Student: The target is the flagellar protein FliT from Methylophaga thiooxydans: MSDTDIINQTIQLTLQSIAFAEQAEWEQLQQNEAKRQAMITSLNNLDFDDSDASSMRHQITQLIDLNETLSALCVAERDKMAVEIKHINKGKKATSAYMK

The starting minibinder is: KDDKKDDKKDKKKEKEKKRLKKLGKTMLEEADEMAKEIAKRLAEKGSPPDAKYAKIVFKIYKRPIKTNLNLQMILLQ

Computed backbone of the complex, before any changes:
């Protein structure tokens, strides 16, 4: 498998993770992230001194952009949950104050 | 003179690498504290699916942060 193929496969896995996050399929996202992380570990072995170095840097830049999209989707879900917990905390604190 | 200019550029890259690592560590620590609080509150509601999905989301959220930092480090080299 060439270095370019490894990057392309990582891009495809990232697109799959984005689709799972958009569909709120968090368990499938977790499984896909395990595959994606293994591929990302392989990227540490890329050889940018090759004739494909410019193309590979462009592909990594594309991957960073896609990864930022995935991060934003996960952050949005985190923030949604944080808002729910903030409302629960506010009601719980008011109840505790009344019981004193 | 030219040697000092090249050393200054290398120091700028290394300083930026340190800033990125520190930013990532701070974001991960904040995410961990929020994840603990959210999981605690969802478990108190007594809804097992809510607590399960919260753990998954807060576990997954950190991976793209670590990945972004790793990919940016790869581009710097």
């Amino acid at each position: 498998m060439s270095d370019t193929d490894i990057i392309n496969q990582t891009i495809q896995l990232t697109l799959q993770s984005i689709a799972f996050a958009e569909q709120a399929e968090w368990e499938q996202l977790q499984q896909n992230e395990a595959k994606r992380q293994a591929m990302i570990t392989s990227l540490n072995n890329l050889d940018f001194d090759d004739s494909d170095a410019s193309s590979m840097r462009h592909q990594i830049t594309q991957l960073i952009d896609l990864n930022e999209t995935l991060s934003a989707l996960c952050v949005a879900e985190r923030d949604k949950m944080a808002v729910e917990i903030k409302h629960i905390n506010k009601g719980k604190k008011a109840t505790s104050a009344y019981m004193k | 003179k030219d040697d000092k200019k090249d050393d200054k550029k290398d120091k700028k890259k290394e300083k930026e690498k340190k800033r990125l690592k520190k930013l990532g560590k701070t974001m991960l620590e904040e995410a961990d504290e929020m994840a603990k609080e959210i999981a605690k509150r969802l478990a108190e509601k007594g809804s097992p699916p809510d607590a399960k999905y919260a753990k998954i989301v807060f576990k997954i959220y950190k991976r793209p942060i670590k990945t972004n930092l790793n990919l940016q480090m790869i581009l710097l080299q």

Where do they meet?

Tutor: The binder's second helix lies across a largely helical surface, from the target's Trp26 and Met81 to its Ile60 and Ile64. All structures and binding effects here are predictions, not measurements.

Student: The first mutation in the binder is Pro64→Ala. What does the proline touch?

Tutor: The target's Leu70 and Ser71, with a backbone hydrogen bond to Asn67. Alanine ranks far better and is carried forward. It loses Leu70, but the binder shifts and its Tyr53 gains hydrogen bonds to the target's Trp26 and Glu77. Removing a proline probably lets the helix settle.

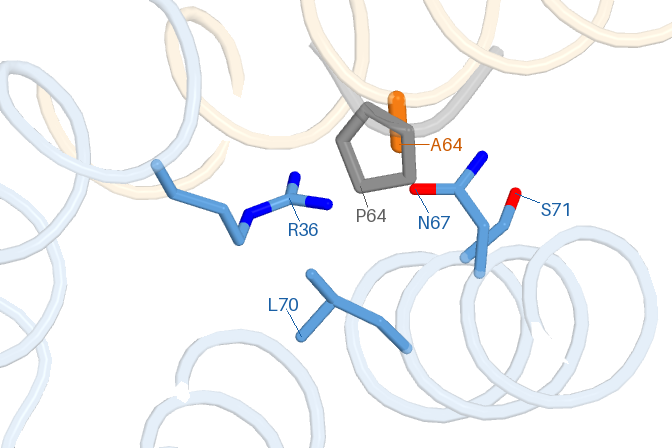
Pro64→Ala near target Asn67, Leu70 and Ser71, with the old side chain gray, the new orange and target residues blue. Only one of the repeated predictions is pictured each time, with dashes for its possible hydrogen bonds; the discussion ignores those that don't recur across predictions.

Student: What about Tyr53→Phe/Ala64→Ile?

Tutor: Tyr53 makes those bonds and touches the target's Met81, while Ala64 meets its Asn67 and Ser71. The pair ranks about the same and is set aside. Phenylalanine keeps Trp26 and Glu77 contact without the bonds, and isoleucine reaches Leu70. Losses and gains may cancel.

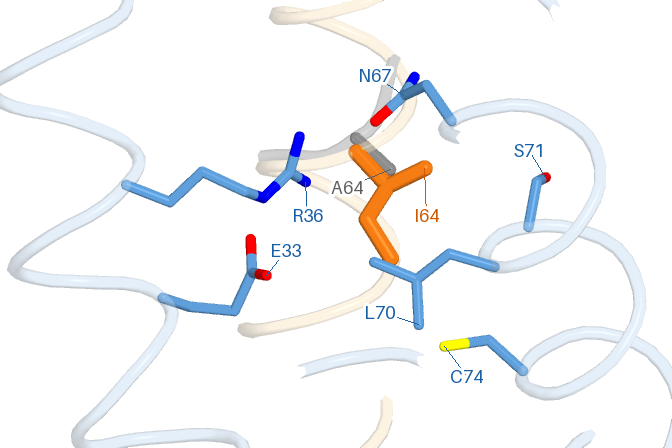
Ala64→Ile near target Asn67, Leu70 and Ser71.

Student: And Ala64→Gln/Asn70→Thr?

Tutor: Ala64 rests against the target's Ser71, and Asn70 grazes its Ile40 and Asn44. These are predicted to be tolerated, without gain. Glutamine's new hydrogen bonds to the target's Glu33 and Arg36 bring no evident benefit.

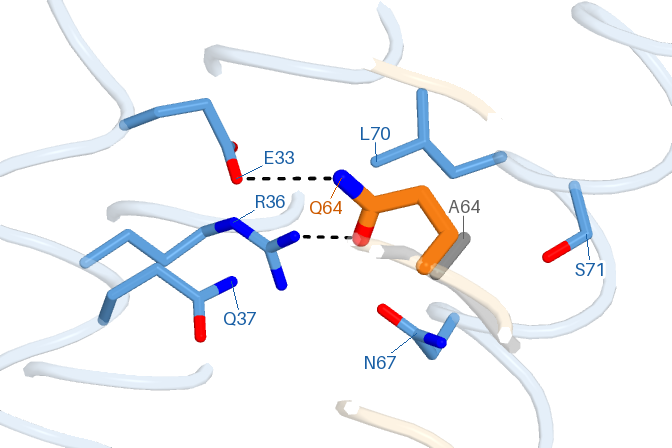
Ala64→Gln near target Glu33, Arg36 and Asn67.

Student: Then Asn70→Thr alone, with only those glancing contacts at stake?

Tutor: The ranking hardly moves. Threonine settles against the target's Ile40, apparently too peripheral a contact to matter.

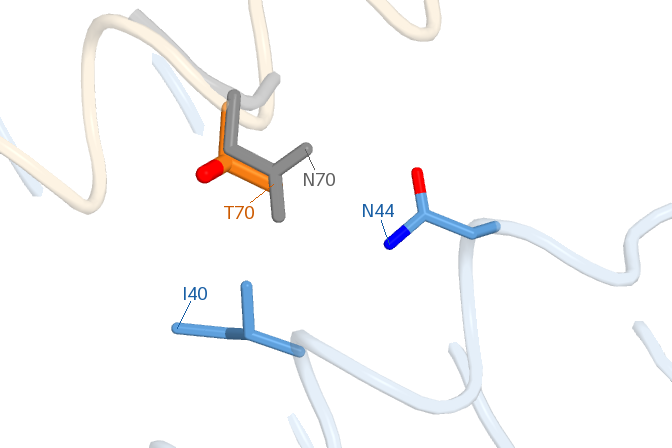
Asn70→Thr beside target Ile40 and Asn44.

Student: How does Arg41→Leu/Leu71→Trp fare?

Tutor: Arg41, in the first helix, touches the target's Ile85, and Leu71 its Leu63 and Ile64. The result is a poorer predicted binder. Leu41 keeps Ile85, and tryptophan reaches further target residues, including Ile40, Leu43 and Asn44, but the binder's Thr67 loses its hydrogen bond to Gln37. Bulk may disturb the fit, though either mutation could be responsible.

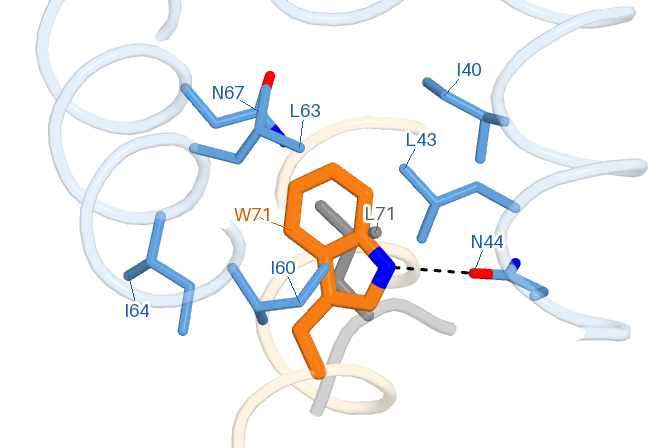
Leu71→Trp among target Ile40, Leu43, Asn44, Leu63 and Ile64.

Student: What if Ala64→Arg replaces the methyl group by the target's Ser71?

Tutor: It is predicted to bind much more weakly. Arginine forms a salt bridge with the target's Glu33 but approaches its Arg36. Since uncharged isoleucine and glutamine seem acceptable here, repulsion is a likely cause.

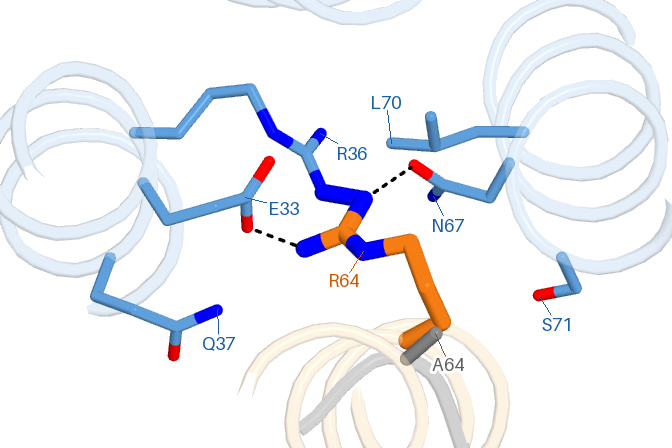
Ala64→Arg near target Glu33 and Arg36.

Student: Next is Lys52→Leu/Phe58→Ala.

Tutor: Lys52 only brushes the target's Glu27, and Phe58 lies against its Arg78 and Met81. The pair is superior by the score and joins Ala64 in the best design so far. Neither new residue holds a steady target contact, but the binder's Ile38 now meets Arg78, and its Val57 meets Cys74. Removing the ring may make room, although neither mutation is tested alone.

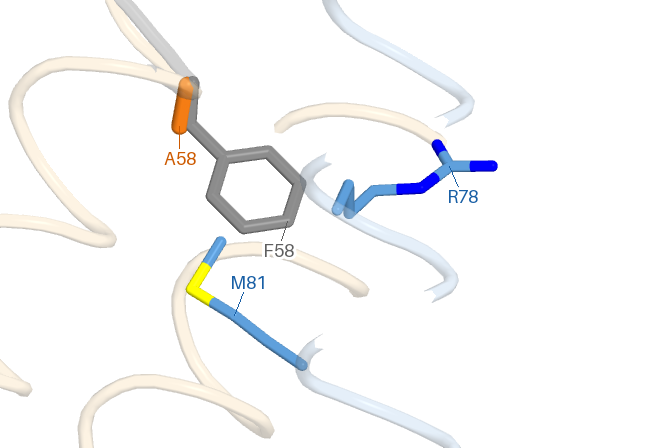
Phe58→Ala near target Arg78 and Met81.

Student: What does Tyr53→Lys/Tyr61→Ile do?

Tutor: Tyr53 bonds to the target's Trp26 and Glu77, while Tyr61 covers its Ser71, Cys74 and Val75. This ranks worse. Lysine trades the hydrogen bonds for a Glu77 salt bridge, and isoleucine exchanges Ser71 for Arg78. The charge pair may not make up for losing both rings.

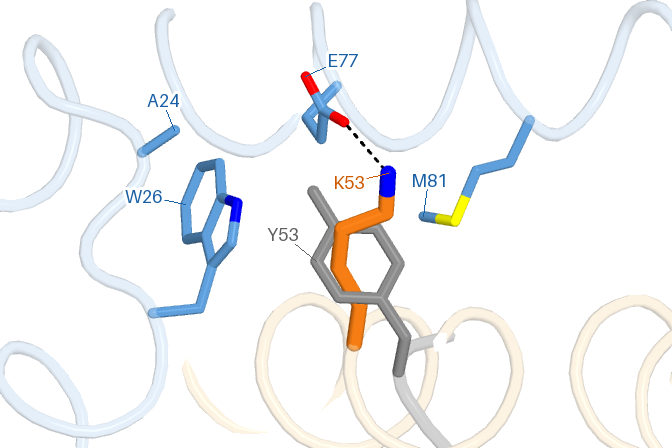
Tyr53→Lys near target Trp26, Glu77 and Met81.

Student: And Lys45→Tyr/Ile60→Lys?

Tutor: Lys45 touches the target's Ile88, and Ile60 nestles among its Trp26, Leu29, Gln30 and Cys74. Together they are predicted to be very damaging. Tyrosine moves to Asn89 and Lys92, and Lys60 retains only Gln30. A charge in that mostly nonpolar pocket is the likelier culprit.

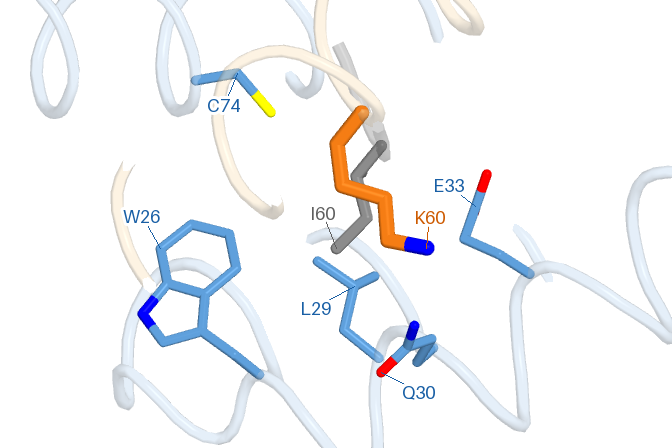
Ile60→Lys near target Trp26, Leu29, Gln30 and Cys74.

Student: How about Val57→Asn/Leu71→Tyr?

Tutor: Val57 sits against the target's Trp26, Cys74, Glu77 and Met81, and Leu71 against its Leu63 and Ile64. The variant ranks far worse, and its placement is too uncertain to read contacts from. Both mutations put polar groups into greasy patches, so either might be at fault.

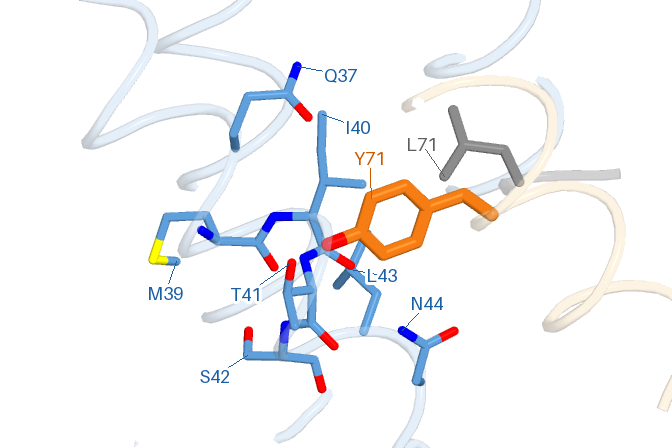
Leu71→Tyr, overlaid on the earlier design's pose, near target Ile40, Leu43 and Asn44.

Student: Take Ile60→Phe, in the pocket by the target's Trp26 and Leu29.

Tutor: Predicted binding is essentially unchanged, so isoleucine stays. The ring exchanges the target's Cys74 for Glu33, while the binder's Ile56 loses Trp26 and Gln30. The pocket seems to accept a larger hydrophobe without rewarding it.

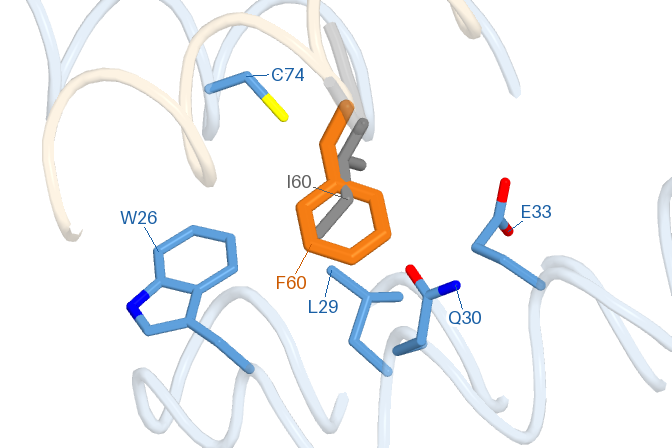
Ile60→Phe among target Trp26, Leu29, Gln30 and Glu33.

Student: What happens with Leu71→Met/Gln77→Trp?

Tutor: Leu71 leans on the target's Leu63 and Ile64, and the terminal Gln77 bonds through its backbone to the target's Arg57. This is a much poorer predicted binder. Those contacts survive and methionine adds the target's Ile60, so the contacts leave the drop largely unexplained.

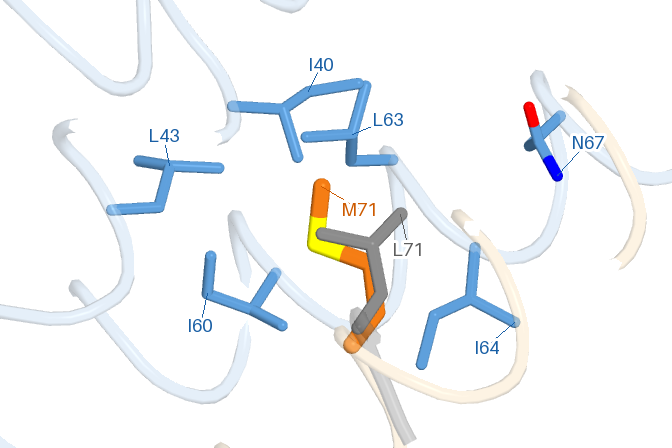
Leu71→Met near target Ile60, Leu63 and Ile64.

Student: And Leu71→Lys alone, against the same Leu63 and Ile64?

Tutor: It is far inferior by the score, with no reliable placement on the target. Burying a charge against those hydrocarbon side chains is probably costly.

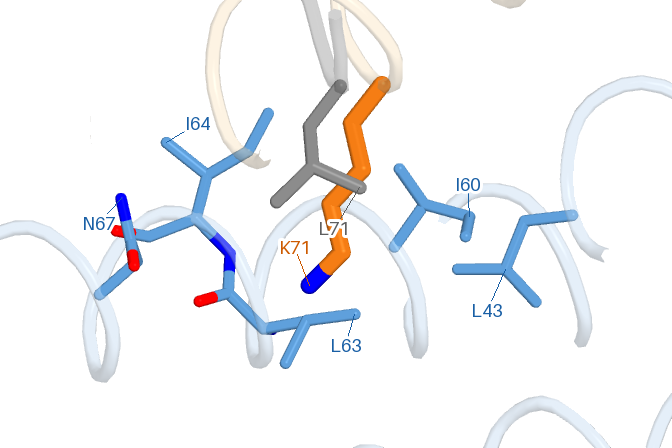
Leu71→Lys, overlaid on the earlier design's pose, near target Leu63 and Ile64.

Student: What about Tyr53→His/Asn68→Pro?

Tutor: Tyr53 bridges the target's Trp26 and Glu77, and Asn68 hydrogen-bonds to its Glu68. The pair ranks far worse, and how it docks is unclear. Proline may disrupt the helix, but histidine's share cannot be separated.

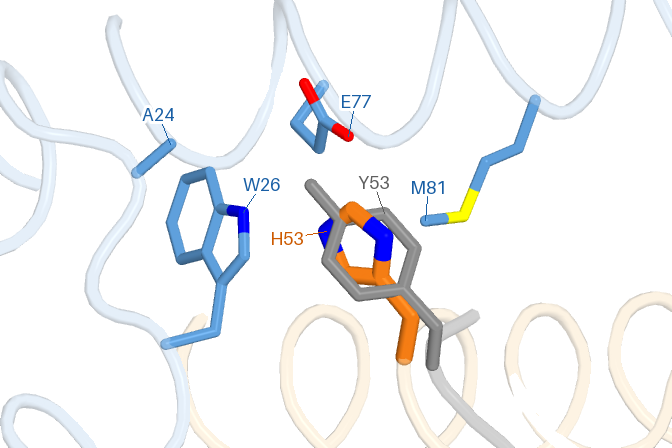
Tyr53→His near target Trp26, Glu77 and Met81.

Student: Does Tyr53→Ser alone change anything, given that ring's hold on the target's Trp26, Glu77 and Met81?

Tutor: It is predicted to bind more weakly. Serine makes no lasting target contact, and the binder's Ile60 slips off Trp26 and Gln30. With phenylalanine apparently tolerated, the ring probably matters more than the hydroxyl.

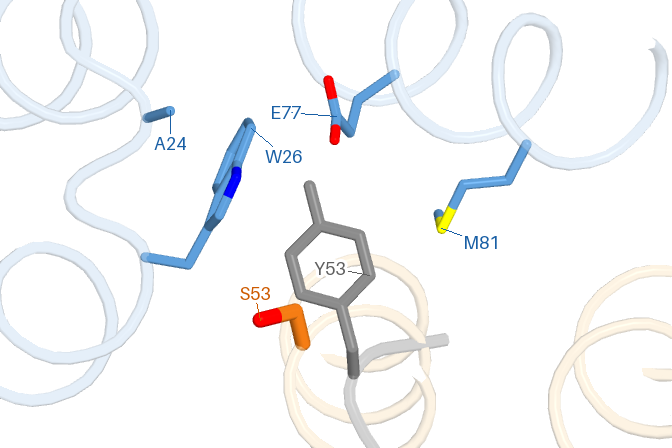
Tyr53→Ser near target Trp26, Glu77 and Met81.

Student: Then Ala39→Val/Lys45→Leu, both in the first helix?

Tutor: Ala39 has no steady target contact, and Lys45 touches the target's Ile88. The pair is predicted to be advantageous and becomes part of the best design so far. Valine stays off the target, while leucine keeps Ile88 and adds Lys92. It may suit Ile88 and avoid a like charge near Lys92, though valine could also contribute.

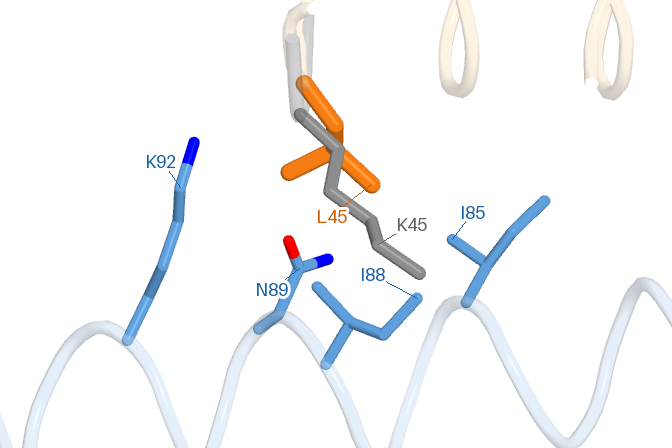
Lys45→Leu near target Ile88 and Lys92.

Student: And Asn70→Thr in this background, where asparagine still skims the target's Ile40 and Asn44?

Tutor: This step ranks about level and is not kept. Threonine again rests on Ile40, seemingly to little effect.

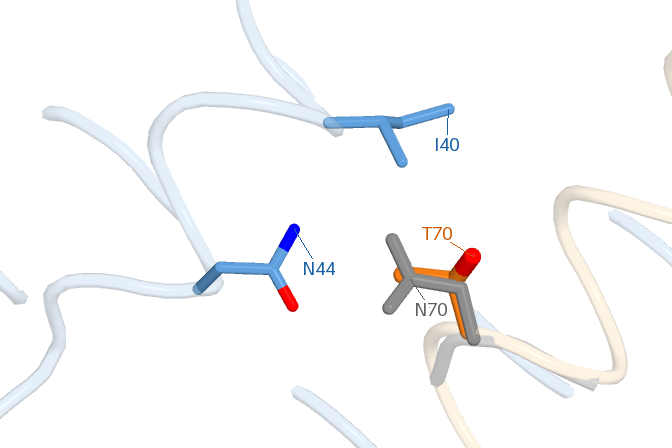
Asn70→Thr beside target Ile40 and Asn44.

Student: Which design is best overall?

Tutor: The one with Ala39→Val/Lys45→Leu/Lys52→Leu/Phe58→Ala/Pro64→Ala, which ranks far better than the start and has a confidently predicted interface: KDDKKDDKKDKKKEKEKKRLKKLGKTMLEEADEMAKEIVKRLAELGSPPDALYAKIVAKIYKRAIKTNLNLQMILLQ

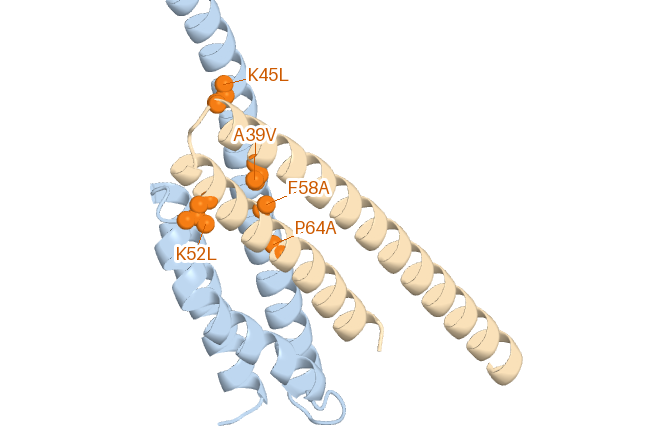
The final complex, with the target pale blue, the binder pale orange and side chains that differ from the start as orange spheres.

Student: So what does this target want?

Tutor: The predictions favor an unbroken second helix with a largely hydrophobic face. That means an aromatic ring at binder position 53, with nonpolar residues at 57 and 60, around the target's Trp26, and leucine at 71 against its Leu63 and Ile64. Position 64 suits alanine and seems to accept larger uncharged residues, proline aside. Binder Tyr61 covers the target's Cys74 and Val75, and the first helix offers Ile38, Leu42 and Leu45 to its Ile85 and Ile88. Position 58 can be small, at least alongside Leu52.

The predictions disfavor positive charge at 64 and 71, and probably at 60, as well as serine at 53 and proline within the binding helix. Added bulk or a new salt bridge is no guarantee of tighter predicted binding.